Mutating a minibinder against the endoribonuclease YbeY

The target is endoribonuclease YbeY from Lactobacillus johnsonii.

Target sequence: MNNLDISFNDEVNFLKDSDKDWITWISNLLLSAKKEIHKENTQEMSINFVSSKKIHEINKKYRGKDRPTDVISFAIEDGLDEDFISAFSDDPDFVEDIGDLFLCPEVIKRHSVEYETGFNREFGYTLVHGYLHLNGYDHIEDDEAKVMFGIQGKVLREYGLPLHPDQENHGKQIH

Starting binder sequence: MLTIEELFEQLPEIESRAQREIREALENGDGDSDELIDIKIEARLQMIAVLREIQEAAKAEEAQQ

Backbone model:
Amino acid sequence: MNNLDISFNDEVNFLKDSDKDWITWISNLLLSAKKEIHKENTQEMSINFVSSKKIHEINKKYRGKDRPTDVISFAIEDGLDEDFISAFSDDPDFVEDIGDLFLCPEVIKRHSVEYETGFNREFGYTLVHGYLHLNGYDHIEDDEAKVMFGIQGKVLREYGLPLHPDQENHGKQIH
Amino acid sequence: MLTIEELFEQLPEIESRAQREIREALENGDGDSDELIDIKIEARLQMIAVLREIQEAAKAEEAQQ
């Protein structure tokens, strides 16, 4: 349970306004993802809950996209070779900072209604997706996408959040 | 012109500067969460850029051997 150290920053009272213990739920989900990708060193990351207005501003300013989104990731290892990254994590006492996720619960809720997935499934998908991005997974190429989505599907199924068959390419535009 | 060691020393400096900027924003009573988020993201992007520079310097040194 102490292999993944998550800092939570909540600008929208998402954690506080719920009877659900979201911190434990998120931590257990992402530990399952960490185990699936065989990351055995301790990792550190942040999760930041922000408004639709703020995530829109982040997306525009730092990604050049003038629209809100459900998640934005800032991976510390972005653009680094796997061999170079391994040199950092050879020390078993090294706590690897993998970066930050910015999540918008409002957008996630909207998507969960639009896709008919339910909030827990949509939220869990978004968390695992962002976490994998922090670990250097990508879906720009079709082969990379198959690996990343395969990991996501397995983790979510085992957590009790199975993928609907129509949702394998979650976040794609409607035809 | 920076050595790899000098580049590594930049990482804690970036973090310290960001923490100082966050403290100053909070102490001034601004309380603007948009400013705090921007400070965090800008520091993260600087760290990413420094790590990429270290990687390229290390590749260049290895190629010379």

Every structure and binding effect described here is a computer prediction, not a measurement.

Carrying leucine 51 to phenylalanine and glutamine 55 to leucine, the binder forms a predicted interaction far weaker than that of the starting design, which remains the parent sequence. Both positions lie in the binder's second helix. Leu51 rests against the target's Leu80, whereas the phenylalanine lies against the target's Ile76. Gln55 hydrogen bonds to the target's backbone at Gly79 and Asp81 and fits against its Leu80, Asp81 and Phe84. A leucine side chain cannot form those bonds, and it only grazes this loop. The binder's Arg52 also loses its salt bridge to the target's Asp78, although the binder's Ala58 gains contact with Phe84. The lost polar contacts are a likely cause, but the two mutations cannot be judged separately.

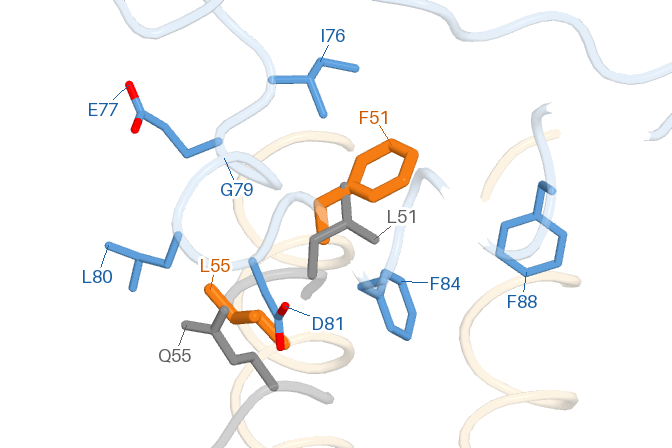
Leucine 51 to phenylalanine and glutamine 55 to leucine, with old side chains gray, new ones orange, and target residues, including Ile76, Leu80, Asp81 and Phe84, blue. Here and below, any dashes link polar atoms that lie close in one sampled model; the text follows the consensus of the predictions, so the two can differ.

The binder bearing isoleucine 37 to tyrosine and isoleucine 48 to valine is predicted to stick to the target worse than the parent sequence. In the second helix, Ile37 touches the target's Glu11, Lys54, Ile58 and Phe102, and the larger tyrosine trades Ile58 for Asn48 and Val50. Further along, the valine keeps Ile48's contact with the target's Ile76 but exchanges Ala75 for Asp78. The binder's Asp38 loses its salt bridge to the target's Lys54, and the binder's Leu45 leaves the target's Phe74. Together the mutations may shift how the helix sits.

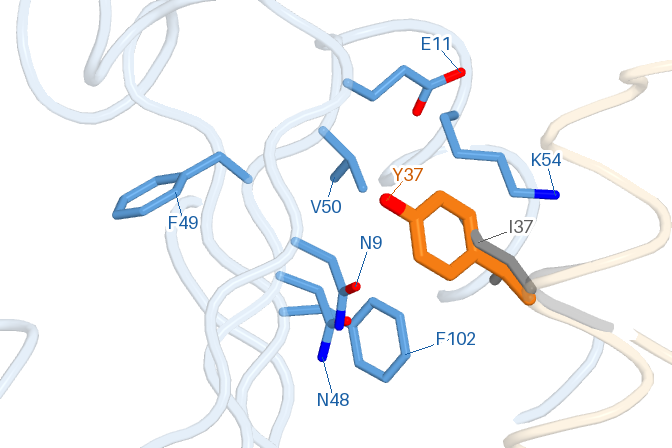
Isoleucine 37 to tyrosine, with the target's Glu11, Asn48, Val50, Lys54 and Phe102.

Computationally, the variant carrying lysine 40 to tyrosine binds more favorably than the parent sequence. Lys40, in the second helix, only brushes the target's Asn9 and Asn48. The tyrosine lies against Asp100 and Phe102 on a target strand and hydrogen bonds to Asp100. A rigid ring tipped with a hydroxyl plausibly suits this patch, where an aromatic residue sits beside an acidic one. The gain comes even though the binder's Ser33 loses its hydrogen bond and close contact with the target's Glu11. This variant becomes the parent sequence.

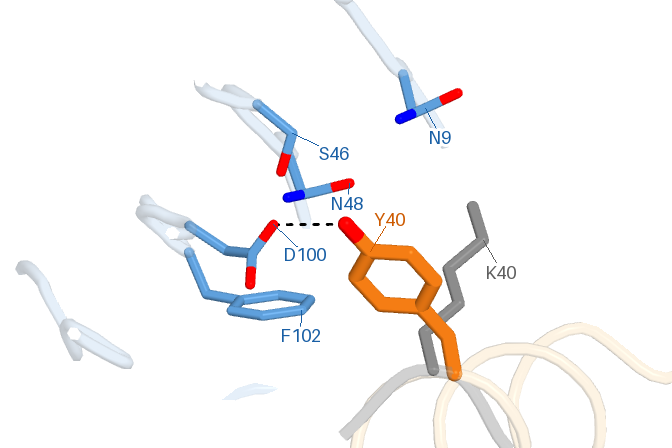
Lysine 40 to tyrosine, with the target's Asn9, Asn48, Asp100 and Phe102.

When leucine 45 to alanine and arginine 52 to lysine are introduced into the parent sequence, predicted binding is greatly weakened. In the parent's second helix, Leu45 covers the target's Tyr62 and Phe74, while Arg52 holds the target's Asp78 through a salt bridge and a hydrogen bond to its backbone. The variant cannot be placed reliably on the target, so its contacts are unknown. Alanine removes most of a hydrophobic side chain, and lysine keeps the charge but offers fewer hydrogen-bonding options. Either could contribute.

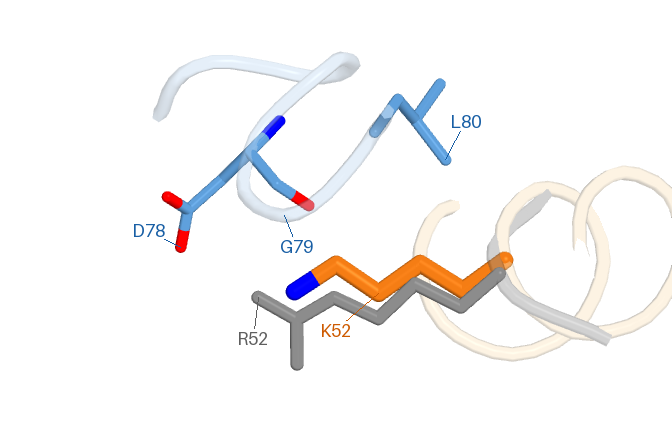
Arginine 52 to lysine, with the variant overlaid on the parent's pose near the target's Asp78, Gly79 and Leu80.

With arginine 52 to glutamine alone, the binder forms a modelled interaction that matches that of the parent sequence. Glutamine gives up the salt bridge but keeps the hydrogen bond to the backbone of the target's Asp78. The charge therefore seems dispensable. This casts suspicion on the alanine in the previous variant, although it does not clear the lysine. The parent keeps Arg52.

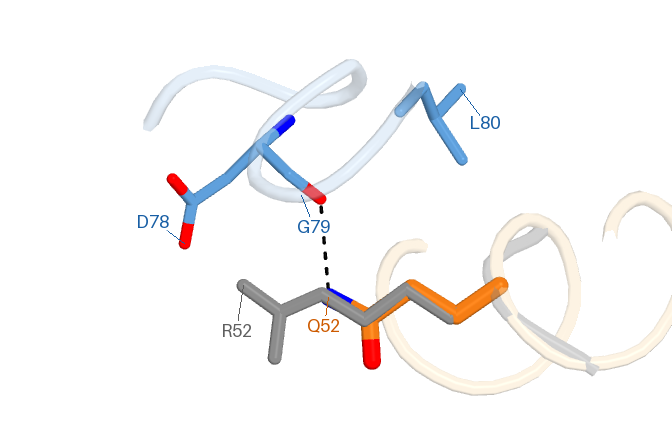
Arginine 52 to glutamine, with the target's Asp78, Gly79 and Leu80.

The binder bearing serine 33 to threonine is expected to stick about as well as the parent sequence. Ser33, early in the second helix, now makes only glancing contact with the target's Glu11. Threonine, with its extra methyl group, settles against that residue, but this added contact is apparently too little to matter, and the mutation is not kept.

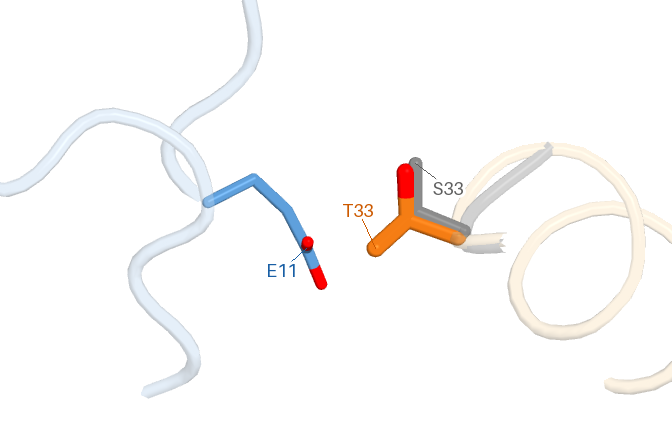
Serine 33 to threonine, beside the target's Glu11.

In the calculations, a variant combining aspartate 30 to proline with serine 33 to threonine binds comparably to the parent sequence. Thr33 again rests on the target's Glu11. Position 30 lies in a binder loop, where neither aspartate nor proline makes lasting contact with the target. Proline restricts the backbone, but any stiffening brings no evident benefit, and the parent stands.

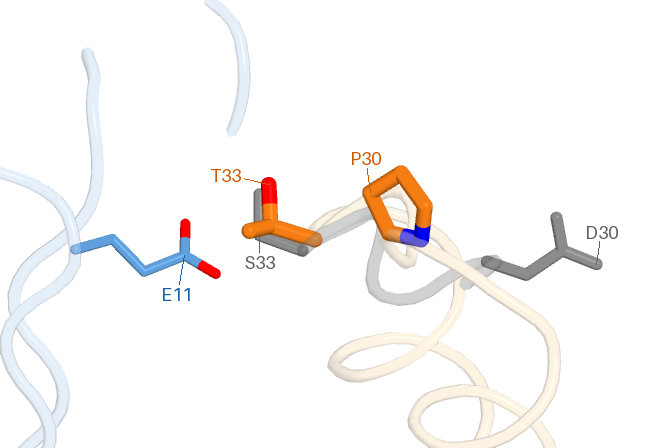
Serine 33 to threonine and aspartate 30 to proline, with the target's Glu11.

When serine 33 to threonine and leucine 36 to alanine enter the parent sequence together, predicted binding improves. Where serine only skimmed the target's Glu11, Thr33 now both touches it and hydrogen bonds to it. Position 36, a helical turn away, has no stable target contact as leucine or alanine. Nearby polar contacts rearrange. The binder's Glu42 gains a salt bridge to the target's Lys61, while the binder's Asp38 loses its bridge to that lysine and its hydrogen bond to the target's Tyr62. The binder's Asp34 loses its bridge to the target's Lys54 and comes near the like-charged Glu11.

Since threonine alone makes no clear difference, the alanine appears to matter, either by itself or in partnership. It may let the helix settle differently, but these mixed gains and losses do not fully explain the result. Both mutations are carried forward alongside Tyr40.

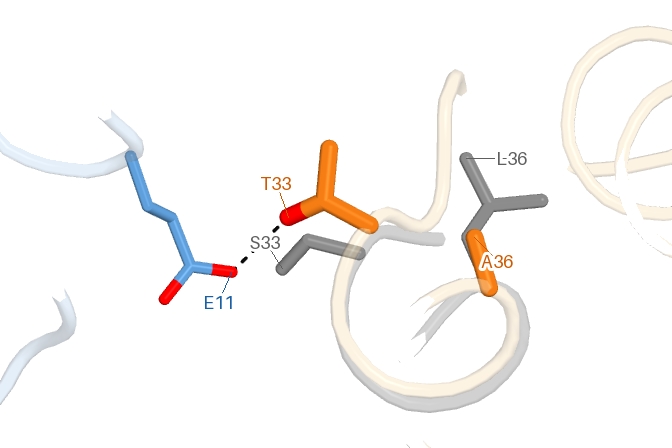
Serine 33 to threonine and leucine 36 to alanine, with the target's Glu11.

Carrying isoleucine 41 to valine, the binder forms a weaker predicted interaction than the new parent sequence. Ile41 reaches from the second helix into a hydrophobic cluster formed by the target's Ile58, Tyr62, Phe74 and Phe102. Valine, one carbon smaller, still meets the aromatic residues but no longer reaches Ile58. The site probably needs to be filled, so that even a conservative mutation has a cost.

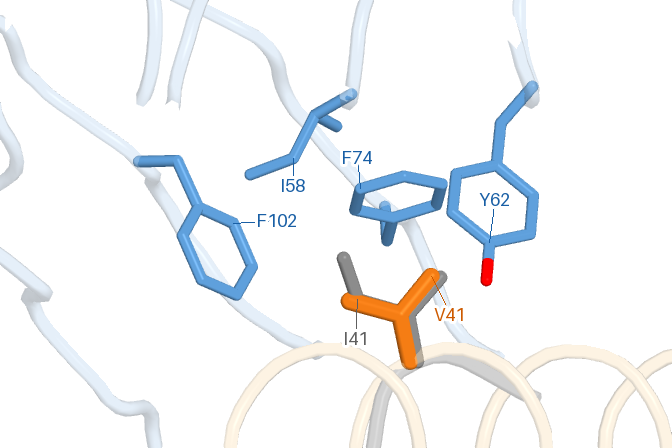
Isoleucine 41 to valine, with the target's Ile58, Tyr62, Phe74 and Phe102.

The binder bearing serine 16 to alanine and arginine 52 to glutamine is predicted to hold the target about as well as the parent sequence. Position 16, in the first helix, has no persistent target contact before or after. Gln52 again retains the backbone hydrogen bond to the target's Asp78 without the salt bridge. Neither mutation is adopted.

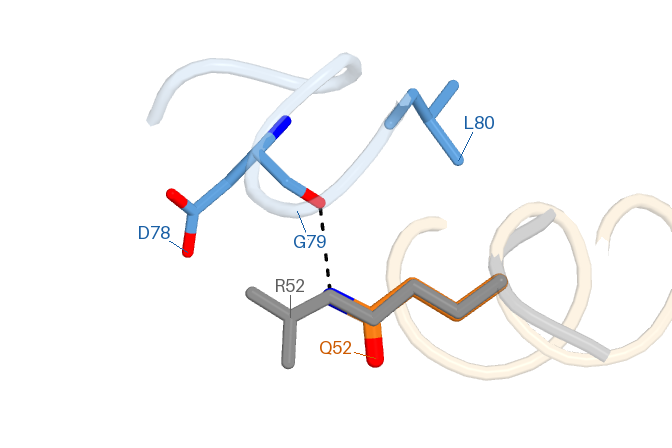
Arginine 52 to glutamine, near the target's Asp78, Gly79 and Leu80.

Computationally, the variant with arginine 17 to glutamate and arginine 52 to glutamine binds comparably to the parent sequence. Gln52 behaves as before. Position 17 is another first-helix site where neither residue engages the target, which may be why reversing its charge is tolerated. The parent is unchanged.

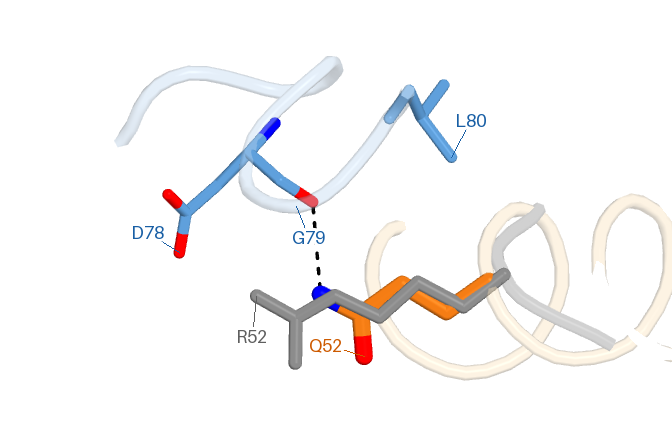
Arginine 52 to glutamine, alongside target residues Asp78, Gly79 and Leu80.

When tyrosine 40 to methionine is introduced, modelled binding is weaker than for the parent sequence. Methionine still touches the target's Phe102 and picks up its Asn48, but loses both the contact and the hydrogen bond with Asp100. A new contact between the binder's Ile48 and the target's Asp78 does not compensate. Tyrosine outperforms both lysine and methionine here, and it alone engages Asp100, suggesting that this position rewards more than hydrophobic bulk.

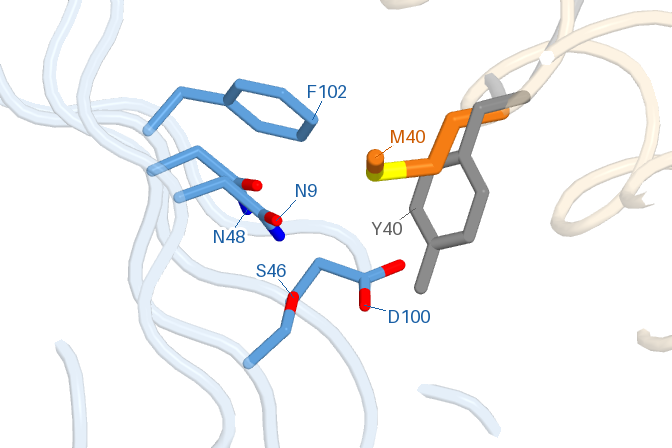
Tyrosine 40 to methionine, with the target's Asn48, Asp100 and Phe102.

With arginine 52 to glutamine as the only mutation in the current parent sequence, the computed interaction is about as strong as before. Once more the hydrogen bond to the backbone of the target's Asp78 survives and the salt bridge goes. Salt bridges at a protein surface often contribute little because water competes for both charges, and that may apply here. Arg52 stays.

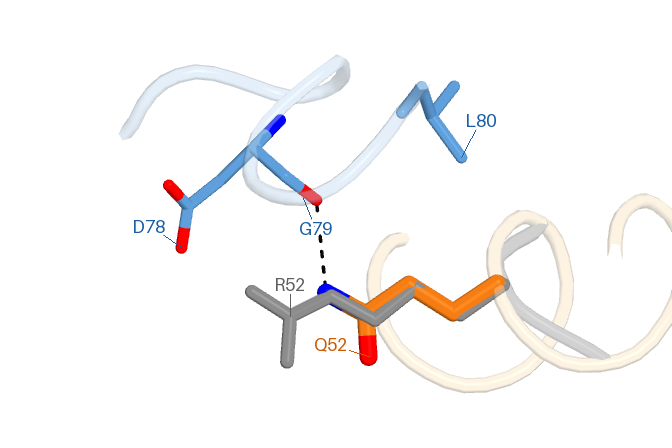
Arginine 52 to glutamine, shown with Asp78, Gly79 and Leu80 of the target.

The binder bearing glutamate 21 to arginine is expected to stick about as well as the parent sequence. Neither side chain at this first-helix position makes sustained contact with the target, so the reversed charge presumably has little to act on. The mutation is not kept.

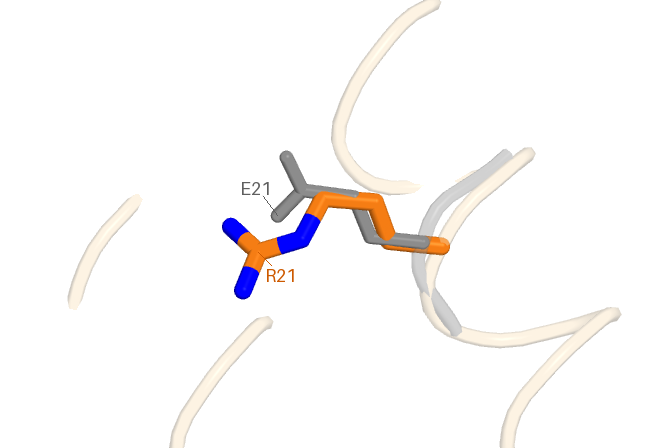
Glutamate 21 to arginine, with no target residue near enough to draw.

In the calculations, the variant carrying asparagine 28 to glutamate binds on a par with the parent sequence. This first-helix position forms no lasting target contact with either the amide or the acid, and the parent keeps Asn28.

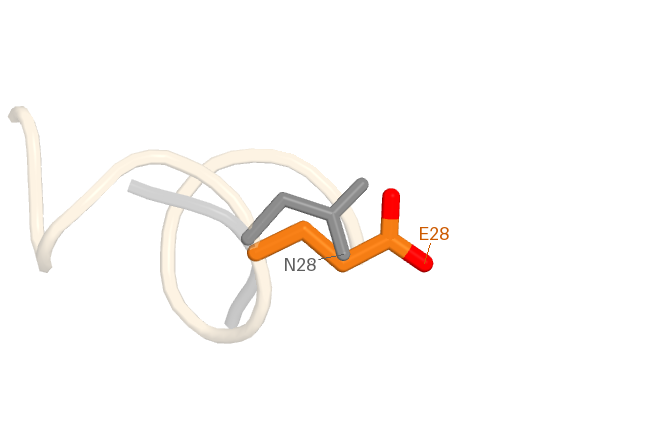
Asparagine 28 to glutamate, with no target residue close enough to show.

When aspartate 30 to proline is introduced alone, predicted binding is left essentially unchanged. As in the earlier pairing with threonine, neither residue at this loop position engages the target, and the proline is not adopted.

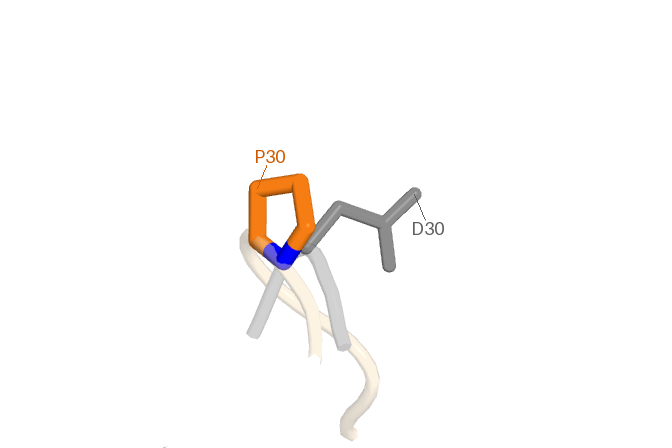
Aspartate 30 to proline, with no target residue within drawing range.

The best design overall carries serine 33 to threonine, leucine 36 to alanine and lysine 40 to tyrosine. It is predicted to bind far better than the starting design, and its interface is modelled with confidence.

Final binder sequence: MLTIEELFEQLPEIESRAQREIREALENGDGDTDEAIDIYIEARLQMIAVLREIQEAAKAEEAQQ

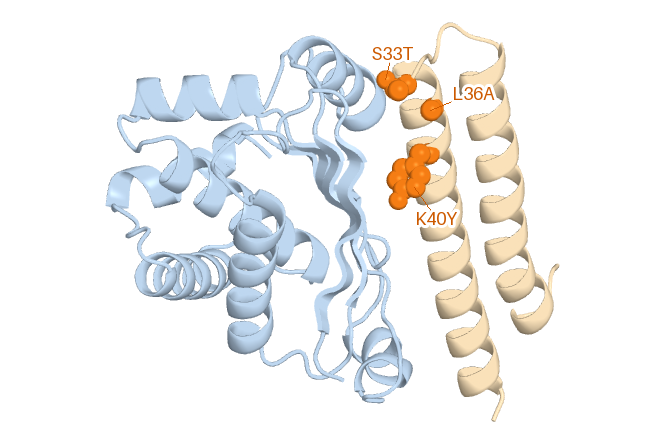
The whole final complex, with the target pale blue, the binder pale orange, and side chains that differ from the start as orange spheres.

The predictions favor a binder that meets YbeY along its second helix, with a well-filled hydrophobic center. The binder's Ile37, Ile41 and Leu45 together cover the target's Ile58, Tyr62, Phe74 and Phe102, and the binder's Ile48, Leu51 and Ile54 extend that strip over the target's Ile76, Leu80 and Phe84. At position 40 they favor tyrosine, whose ring can meet Phe102 while its hydroxyl can bond to the target's Asp100.

Polar residues border this strip. At one end, the favored pairing is a small Ala36 with Thr33, which hydrogen bonds to the target's Glu11. At the other, the binder donates hydrogen bonds to the target's loop backbone from Gln55 and from position 52, where arginine or glutamine serves. The binder's Asp38 and Glu42 pair with the target's Lys54 and Lys61, its Arg44 with the target's Asp97 and Asp100, and its Lys59 with the target's Asp81, though no variant tests these positions directly.

The predictions argue against valine at binder position 41 and methionine or lysine at 40. They also disfavor Tyr37 with Val48 and, more strongly, Ala45 with Lys52 and Phe51 with Leu55, each judged only as a pair. The mutations tried in the first helix and connecting loop are tolerated but offer no predicted gain.